A tyrosine with methionines for neighbors is the most distinctive residue at this site on the target, an Ltp family lipoprotein from Pseudomonadota. Every structure and binding effect here is computed rather than measured.

Target sequence: MSRIDYGDISMKFMKIVVTTFLFVSASTWAGDLTGPQNNAARTAKQYLSMSGFSRDGLIQQLSSDAGDGFEISDATVAVDSLNVDWNHQAVKSAKQYLSMMGFSCKGLINQLSSSSGDQFTVEQATHGAKQSGGC

Starting minibinder, 71 residues: MNFREMMRKALPKLISLLLKLAVASDEDDEDEIAELQNKVKQAAAMLAKVAFWAAQEKKKKKKKKKKKKKK

The two are predicted to dock like this:
């Protein structure tokens, strides 16, 4: 039995452990989501493909008992991980409303910013209403 | 705008889109079919979102009513 065989096995094992640890750590620091957060992010992407959503409206859709039932913390991390342009979402939602029904400028801003509606900030709602042609 | 008013305005538009899609399908107008399918999808998604928020408001009102009753 040579000392080289013993040291060679130990060095290979250490390389595997170190490489695995660094890879897992780097992935975590690179913004990897947990299992539940990753599921919430996929579900969030599906909602965003179908309609315009505000940040808070999307989190509510994901975390409500009547919705998908994700934990609020998981839904929040997931939504924020997508780096959504919320001003663009407001335009998308405004255009969607205007394609289906008439709104005054003020009425559209109210619908987009209402806590019982889309829940955009007033600034985002105003941007959406203007860029959609509703103002 | 409340949920009832939104549904009253939006449902006829959705029905109109579905009827147009039926006509386009009968005529085999592939470009019109694709356009109308997208419009129907967008309208249905908007209505589902609005219905969800209305359900959440109803739930909040039931909780407030329960709190008053327990007082």
């Amino acid at each position: 039995m040579s000392r080289i065989d013993y040291g060679d096995i130990s060095m290979k094992f250490m390389k595997i452990v170190v490489t695995t640890f660094l890879f897992v750590s780097a992935s975590t620091w690179a913004g990897d989501l947990t299992g539940p957060q990753n599921n919430a992010a996929r579900t969030a992407k599906q909602y965003l493909s179908m309609s315009g959503f505000s940040r808070d409206g999307l989190i509510q859709q994901l975390s409500s008992d009547a919705g998908d039932g994700f934990e609020i913390s998981d839904a929040t991390v997931a939504v924020d991980s997508l780096n959504v342009d919320w001003n663009h979402q407001a335009v998308k939602s405004a255009k969607q409303y205007l394609s289906m029904m008439g709104f005054s400028c003020k009425g559209l801003i109210n619908q987009l910013s209402s806590s019982s509606g889309d829940q955009f900030t007033v600034e985002q709602a105003t941007h959406g209403a203007k860029q959609s042609g509703g103002c | 705008m409340n949920f009832r008013e939104m549904m009253r305005k939006a449902l006829p538009k959705l029905i109109s889109l579905l009827l147009k899609l039926a006509v386009a399908s009968d005529e085999d107008d592939e470009d019109e079919i694709a356009e109308l399918q997208n419009k129907v999808k967008q309208a249905a998604a908007m209505l589902a979102k609005v219905a969800f928020w209305a359900a959440q408001e109803k739930k909040k009102k039931k909780k407030k009513k329960k709190k008053k009753k327990k007082k």

That tyrosine is the target's Y97, and both binder helices meet it and nearby M100. Each candidate makes replacements in the working design, meaning the best binder so far, and only improvements carry forward.

The first candidate changes M to Y at position 46, where methionine rests against target Q96, Y97 and M100. The prediction is a large regression from the working design. No reliable pose emerges, but a rigid, polar-tipped ring may fit here less well than flexible methionine.

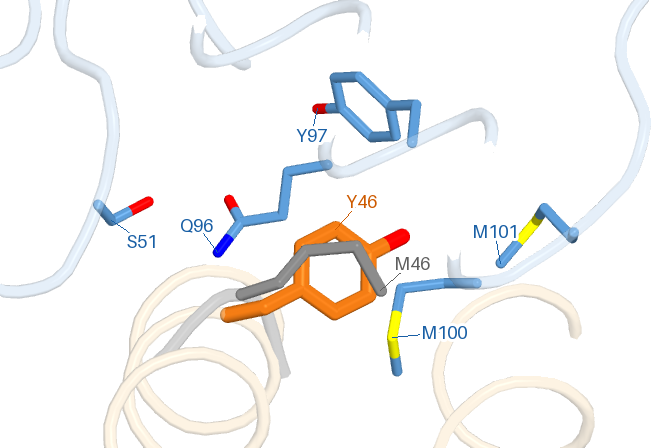
M to Y at position 46 near target Y97 and M100, with the old side chain gray, the new one orange and target residues blue. Each close-up shows one of several predicted models, with close polar atoms joined by dashes; the text counts only contacts that most of the models share.

Next come Q to I at position 42, M to F at 46 and K to Y at 59. Binder Q42 hydrogen-bonds to target Q96, M46 sits against target Y97, and K59 grazes target D65. Together they are likely detrimental to predicted binding. The pose is uncertain, and although another ring at 46 is suspect, its effect isn't isolated.

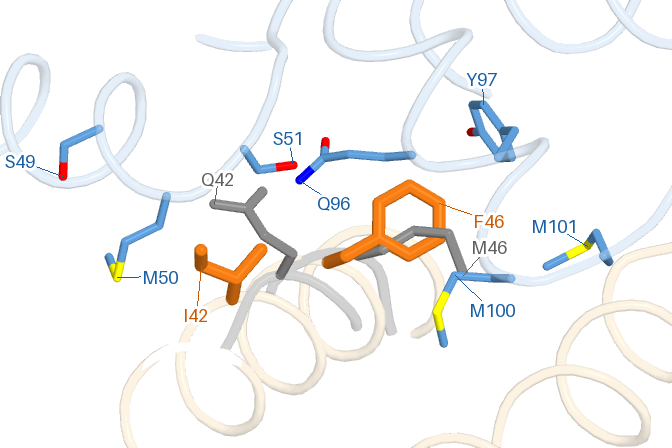
M to F at 46 and Q to I at 42, near target Q96, Y97 and M100.

Q to E at position 56 alters a second-helix residue that hydrogen-bonds to target S64. According to the model, binding increases, so E56 joins the working design. Glutamate bonds to both Q60 and S64 on the target, suggesting that a carboxylate suits these neighboring donors.

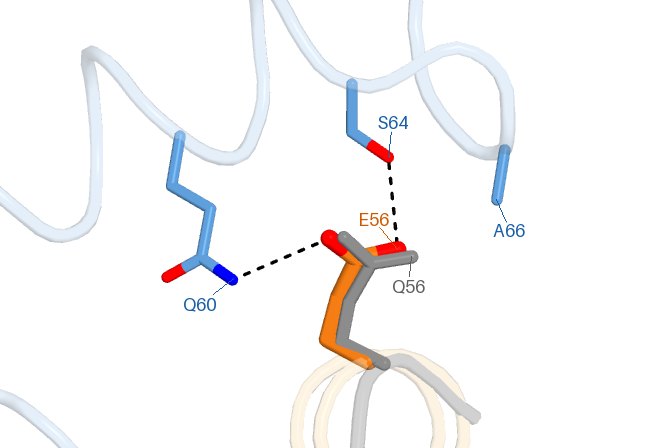
Q to E at 56, near target Q60 and S64.

Another candidate combines K to E at position 13, Q to N at 42 and K to Q at 49. Binder K13 touches target M100 and Q42 bonds to target Q96. K49 lies against target F53, bonds to S93 and the G52 backbone, and forms a salt bridge with D118. The computed result is a large step backward. With no dependable pose, losing the K49 network is only a plausible cause.

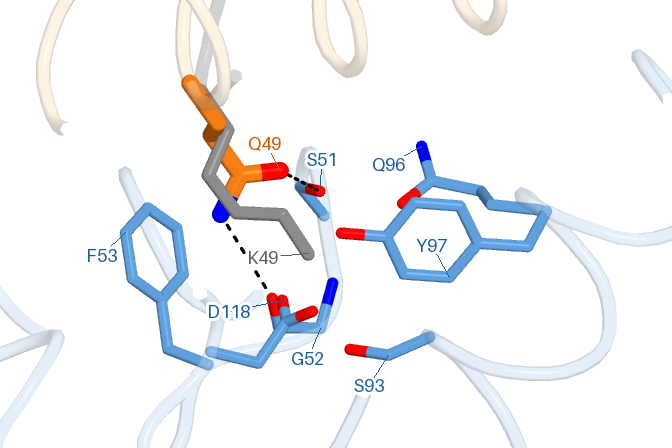
K to Q at 49, near target F53, S93 and D118.

E to Y at position 57 replaces a side chain resting on target S116. This is expected to be about neutral for binding. Tyrosine meets the same serine, which probably offers a ring little extra surface.

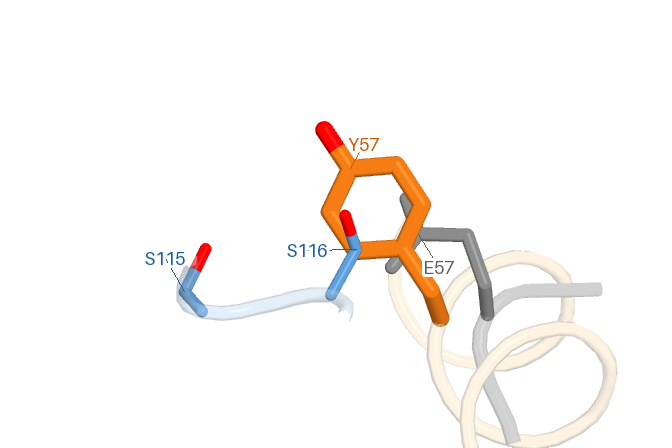
E to Y at 57, near target S115 and S116.

W to Q at position 53 replaces a ring that contacts target G57, Q60 and G117 and bonds to the G117 backbone. Modelled binding increases, and Q53 is kept. Glutamine preserves the backbone bond and adds one to target D118, though binder E56 loses its bond to target Q60. A small amide seems to suit this polar loop.

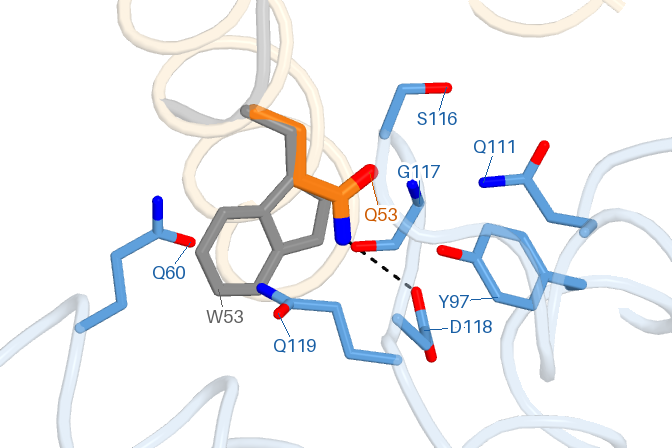
W to Q at 53, near target G117 and D118.

Q to E at position 42 puts a charge on the hydrogen-bond partner of target Q96. The prediction is essentially no change. Glutamate only brushes target M50 and Q96, while binder E56 regains its bond to target Q60, perhaps compensating.

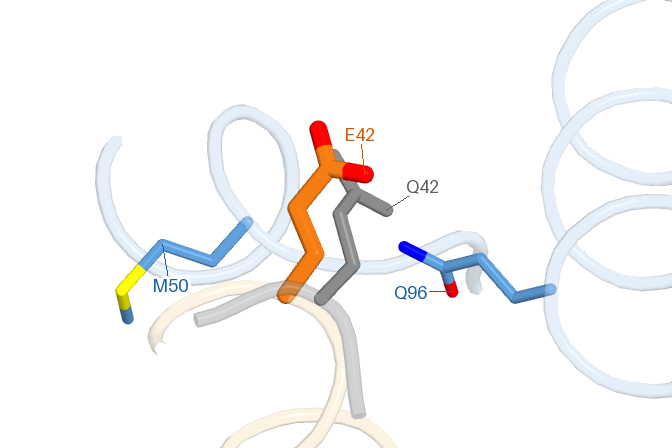
Q to E at 42, near target M50 and Q96.

Q to R at position 53 replaces the amide bonded to target G117 and D118. The model finds this very detrimental to binding. Arginine bonds to target Q60 and the S115 and G117 backbones, but the D118 bond goes, as does binder E56's packing against Q60. A long cation may be a poor match for this loop, despite finding new partners.

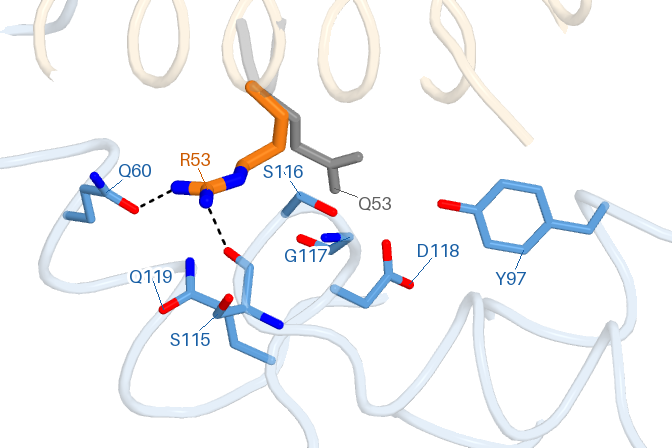
Q to R at 53, near target Q60, S115, G117 and D118.

A to I at position 10 enlarges a first-helix residue touching target M100. According to the model, binding decreases. Isoleucine meets target M101 instead, and binder V50 loses contact with target Y97, so the added bulk may shift how the helices sit.

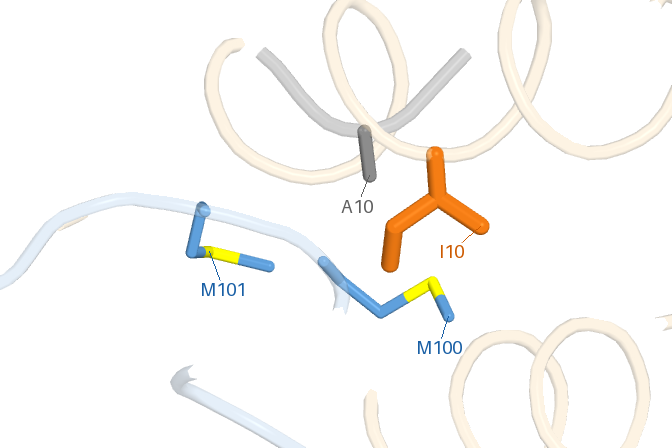
A to I at 10, near target M100 and M101.

K to D at position 69 reverses a charge near the binder's C terminus, which has no lasting target contact. Predicted binding stays about level. Aspartate finds no partner either, and the return of binder E56's bond to target Q60 brings no evident gain.

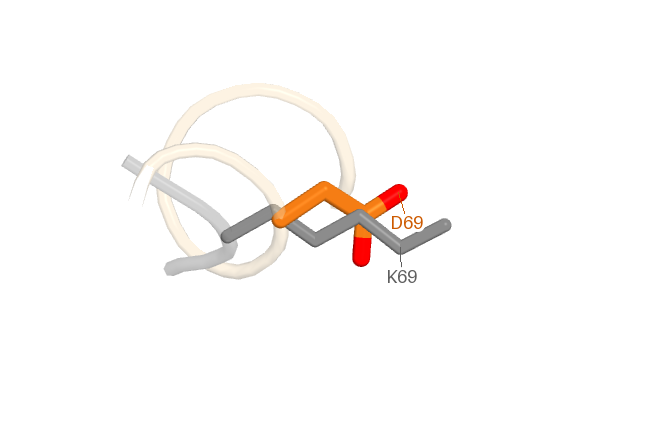
K to D at 69, with no target residue close enough to draw.

M to I at position 6 shortens a side chain touching target Y97, M101 and Q111. The replacement is likely neutral for computed binding. Isoleucine keeps only M101, while binder E56 again bonds to target Q60. Methionine's longer reach appears dispensable.

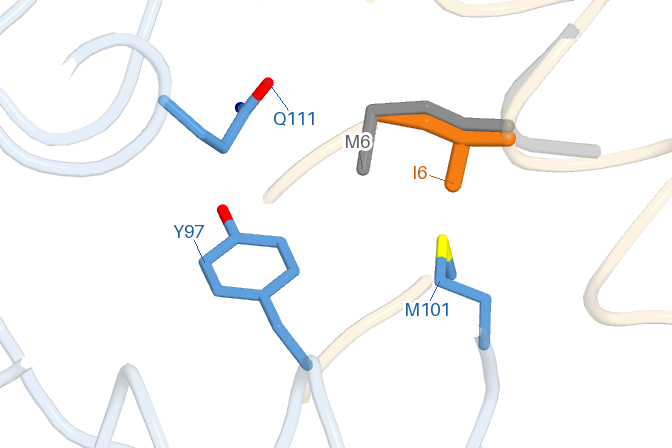
M to I at 6, near target Y97, M101 and Q111.

E to Y at position 57 returns, now alongside binder Q53, with the glutamate still against target S116. The model leaves binding roughly unaffected. Tyrosine only skims that serine, suggesting the contact matters little.

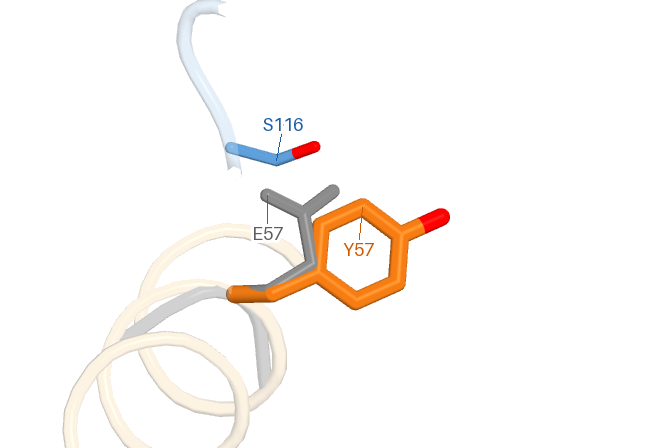
E to Y at 57, near target S116.

K to Y at position 13 replaces the lysine lying against target M100. The prediction is a regression. Tyrosine still touches M100, and binder M46 gains contact with target S93, so the contacts don't explain the loss.

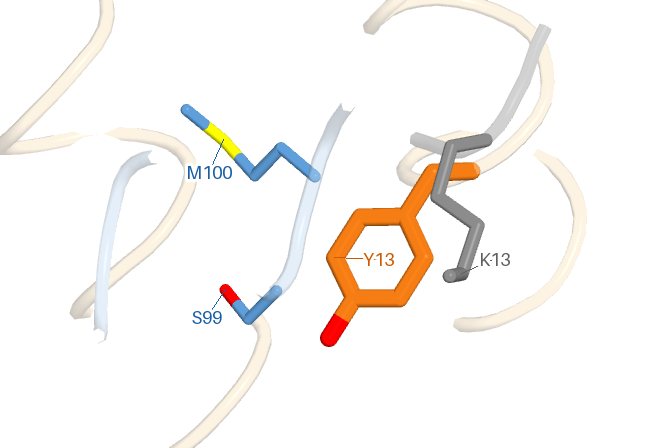
K to Y at 13, near target S99 and M100.

The next candidate makes A to Q at position 45, K to T at 49 and K to Y at 60. Binder A45 touches target M50, K49 engages target G52, F53, S93 and D118, and K60 grazes target S115. The set is expected to be strongly detrimental to binding. Q45 keeps its contact and Y60 has no stable partner, while T49 only brushes target S51 and F53. The lost lysine bonds and salt bridge are the likeliest cause, though that replacement isn't tested alone.

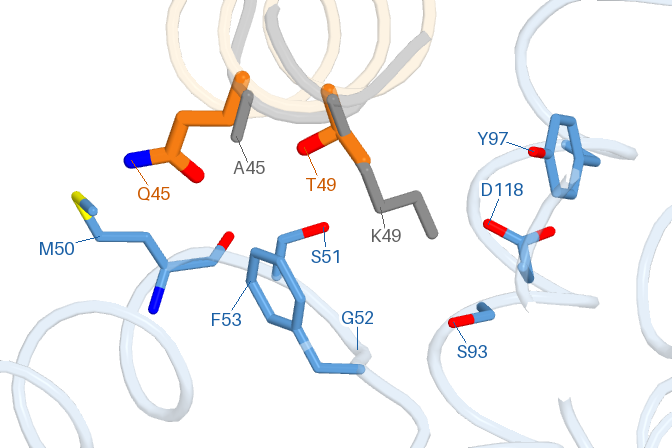
K to T at 49 and A to Q at 45, near target M50, F53 and D118.

Now take M to L at position 6, A to D at 45 and M to Y at 46. Both methionines touch target Y97 and M101, among others, and the alanine touches target M50. Modelled binding falls sharply. L6 keeps only target M101, D45 adds a backbone hydrogen bond with target S51, and Y46 contacts target Y97 and M100. Binder Q42 loses its bond to target Q96, and binder V50 leaves target Y97. Crowding by the ring would fit the earlier result for Y46 alone.

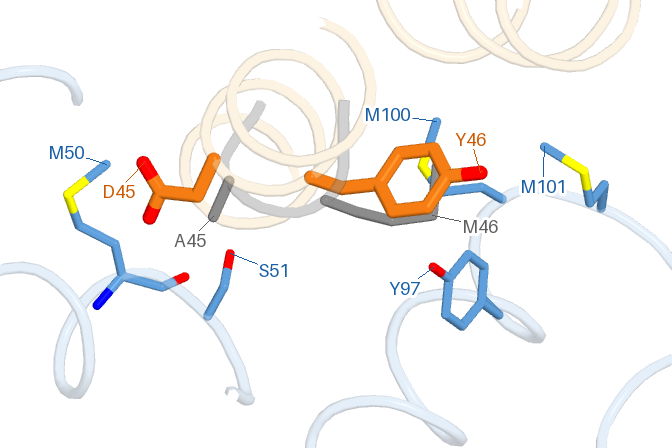
M to Y at 46 and A to D at 45, near target M50, Y97 and M100, with the old binder laid onto the new pose.

F to H at position 3, M to I at 6 and A to G at 43 come together. Binder F3 has no stable target contact, M6 touches target Y97, M101 and Q111, and A43 touches target M100. The prediction is an improvement, and all three carry forward. H3 bonds to the target's S116 backbone, I6 meets target M101, F103 and Q111, and G43 only grazes M100. Binder Q42 adds a backbone hydrogen bond with target Q96. Since I6 alone is about neutral, the gain may come from the histidine's bond, a closer approach at the glycine, or the combination.

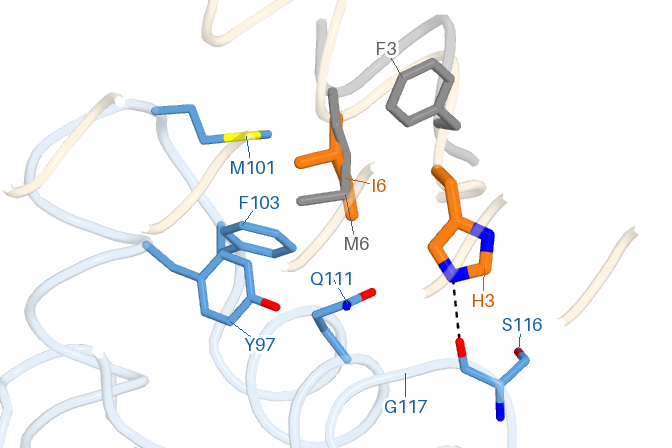
M to I at 6 and F to H at 3, near target M101, F103 and S116.

A to I at position 10 is retried in this working design, where alanine only brushes target M100 and M101. It is likely detrimental to predicted binding. Isoleucine settles against M100, but binder Q42 loses its backbone bond with target Q96, again suggesting that bulk here disturbs the other helix.

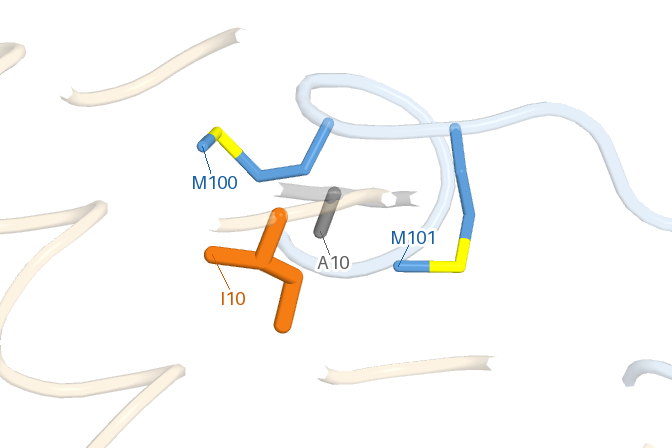
A to I at 10, near target M100 and M101.

Another candidate has K to Y at position 13, L to F at 18 and Q to E at 42. Binder K13 touches target M100, L18 has no lasting target contact, and Q42 bonds to target Q96. According to the model, binding decreases. Y13 keeps its contact, F18 gains none, and E42 loses the Q96 bonds. Y13 already fares worse alone, though those lost bonds may contribute.

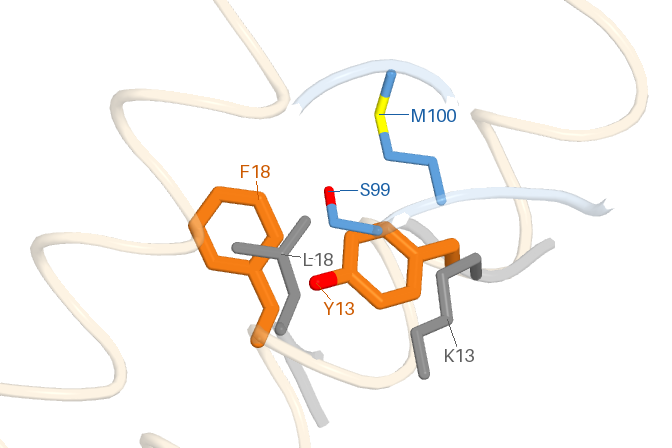
K to Y at 13 and L to F at 18, with target S99 and M100.

E to Q at position 56 removes a carboxylate that bonds to target Q60 and S64 but sits near the like-charged D65. The prediction is about no change. Glutamine keeps the S64 bond and merely rests on Q60, while binder K59 loses its bond to target S64. Relief from repulsion may offset those losses.

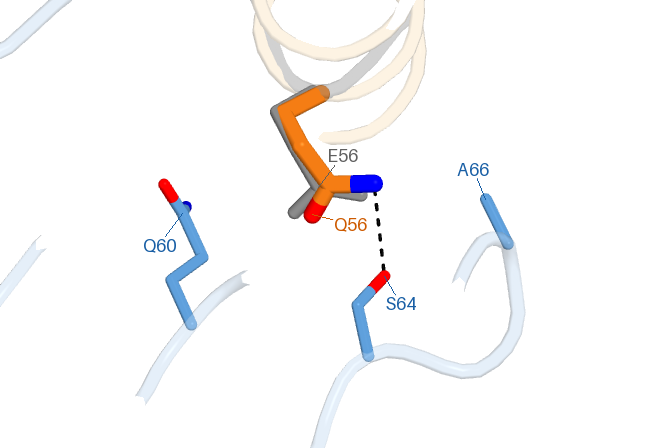
E to Q at 56, near target Q60 and S64.

The best design therefore carries H3, I6, G43, Q53 and E56, and is predicted to bind far better than the start, with a confidently modelled interface.

Final sequence: MNHREIMRKALPKLISLLLKLAVASDEDDEDEIAELQNKVKQGAAMLAKVAFQAAEEKKKKKKKKKKKKKK

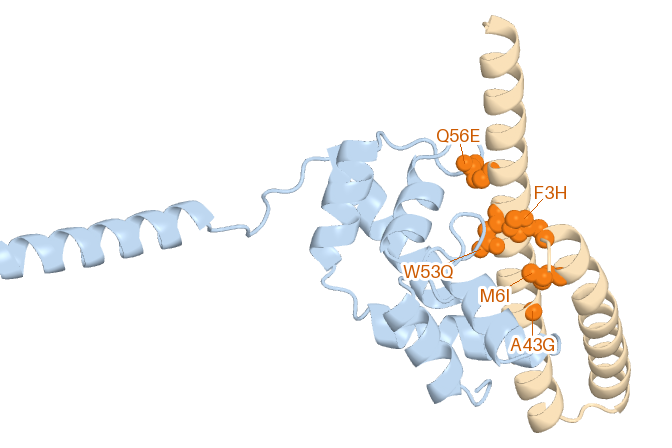
The final complex, with the target pale blue, the binder pale orange and side chains that differ from the start as orange spheres.

For this target, the predictions favor an interface centered on the binder's second helix: a flexible methionine at 46 against target Y97 and M100, and probably a lysine at 49 reaching target G52, S93 and D118. They favor a neutral amide at 53 for target G117 and D118, and a hydrogen-bonding residue at 56 for target S64, where glutamate's early advantage over glutamine later fades. Binder V50 and F52 add packing but are never varied. H3, I6 and G43 are favored as a set.

The predictions disfavor aromatic rings at 46, arginine at 53, isoleucine at 10, tyrosine at 13 and combinations that remove K49. The replacements tried at 57 and 69 make little computed difference.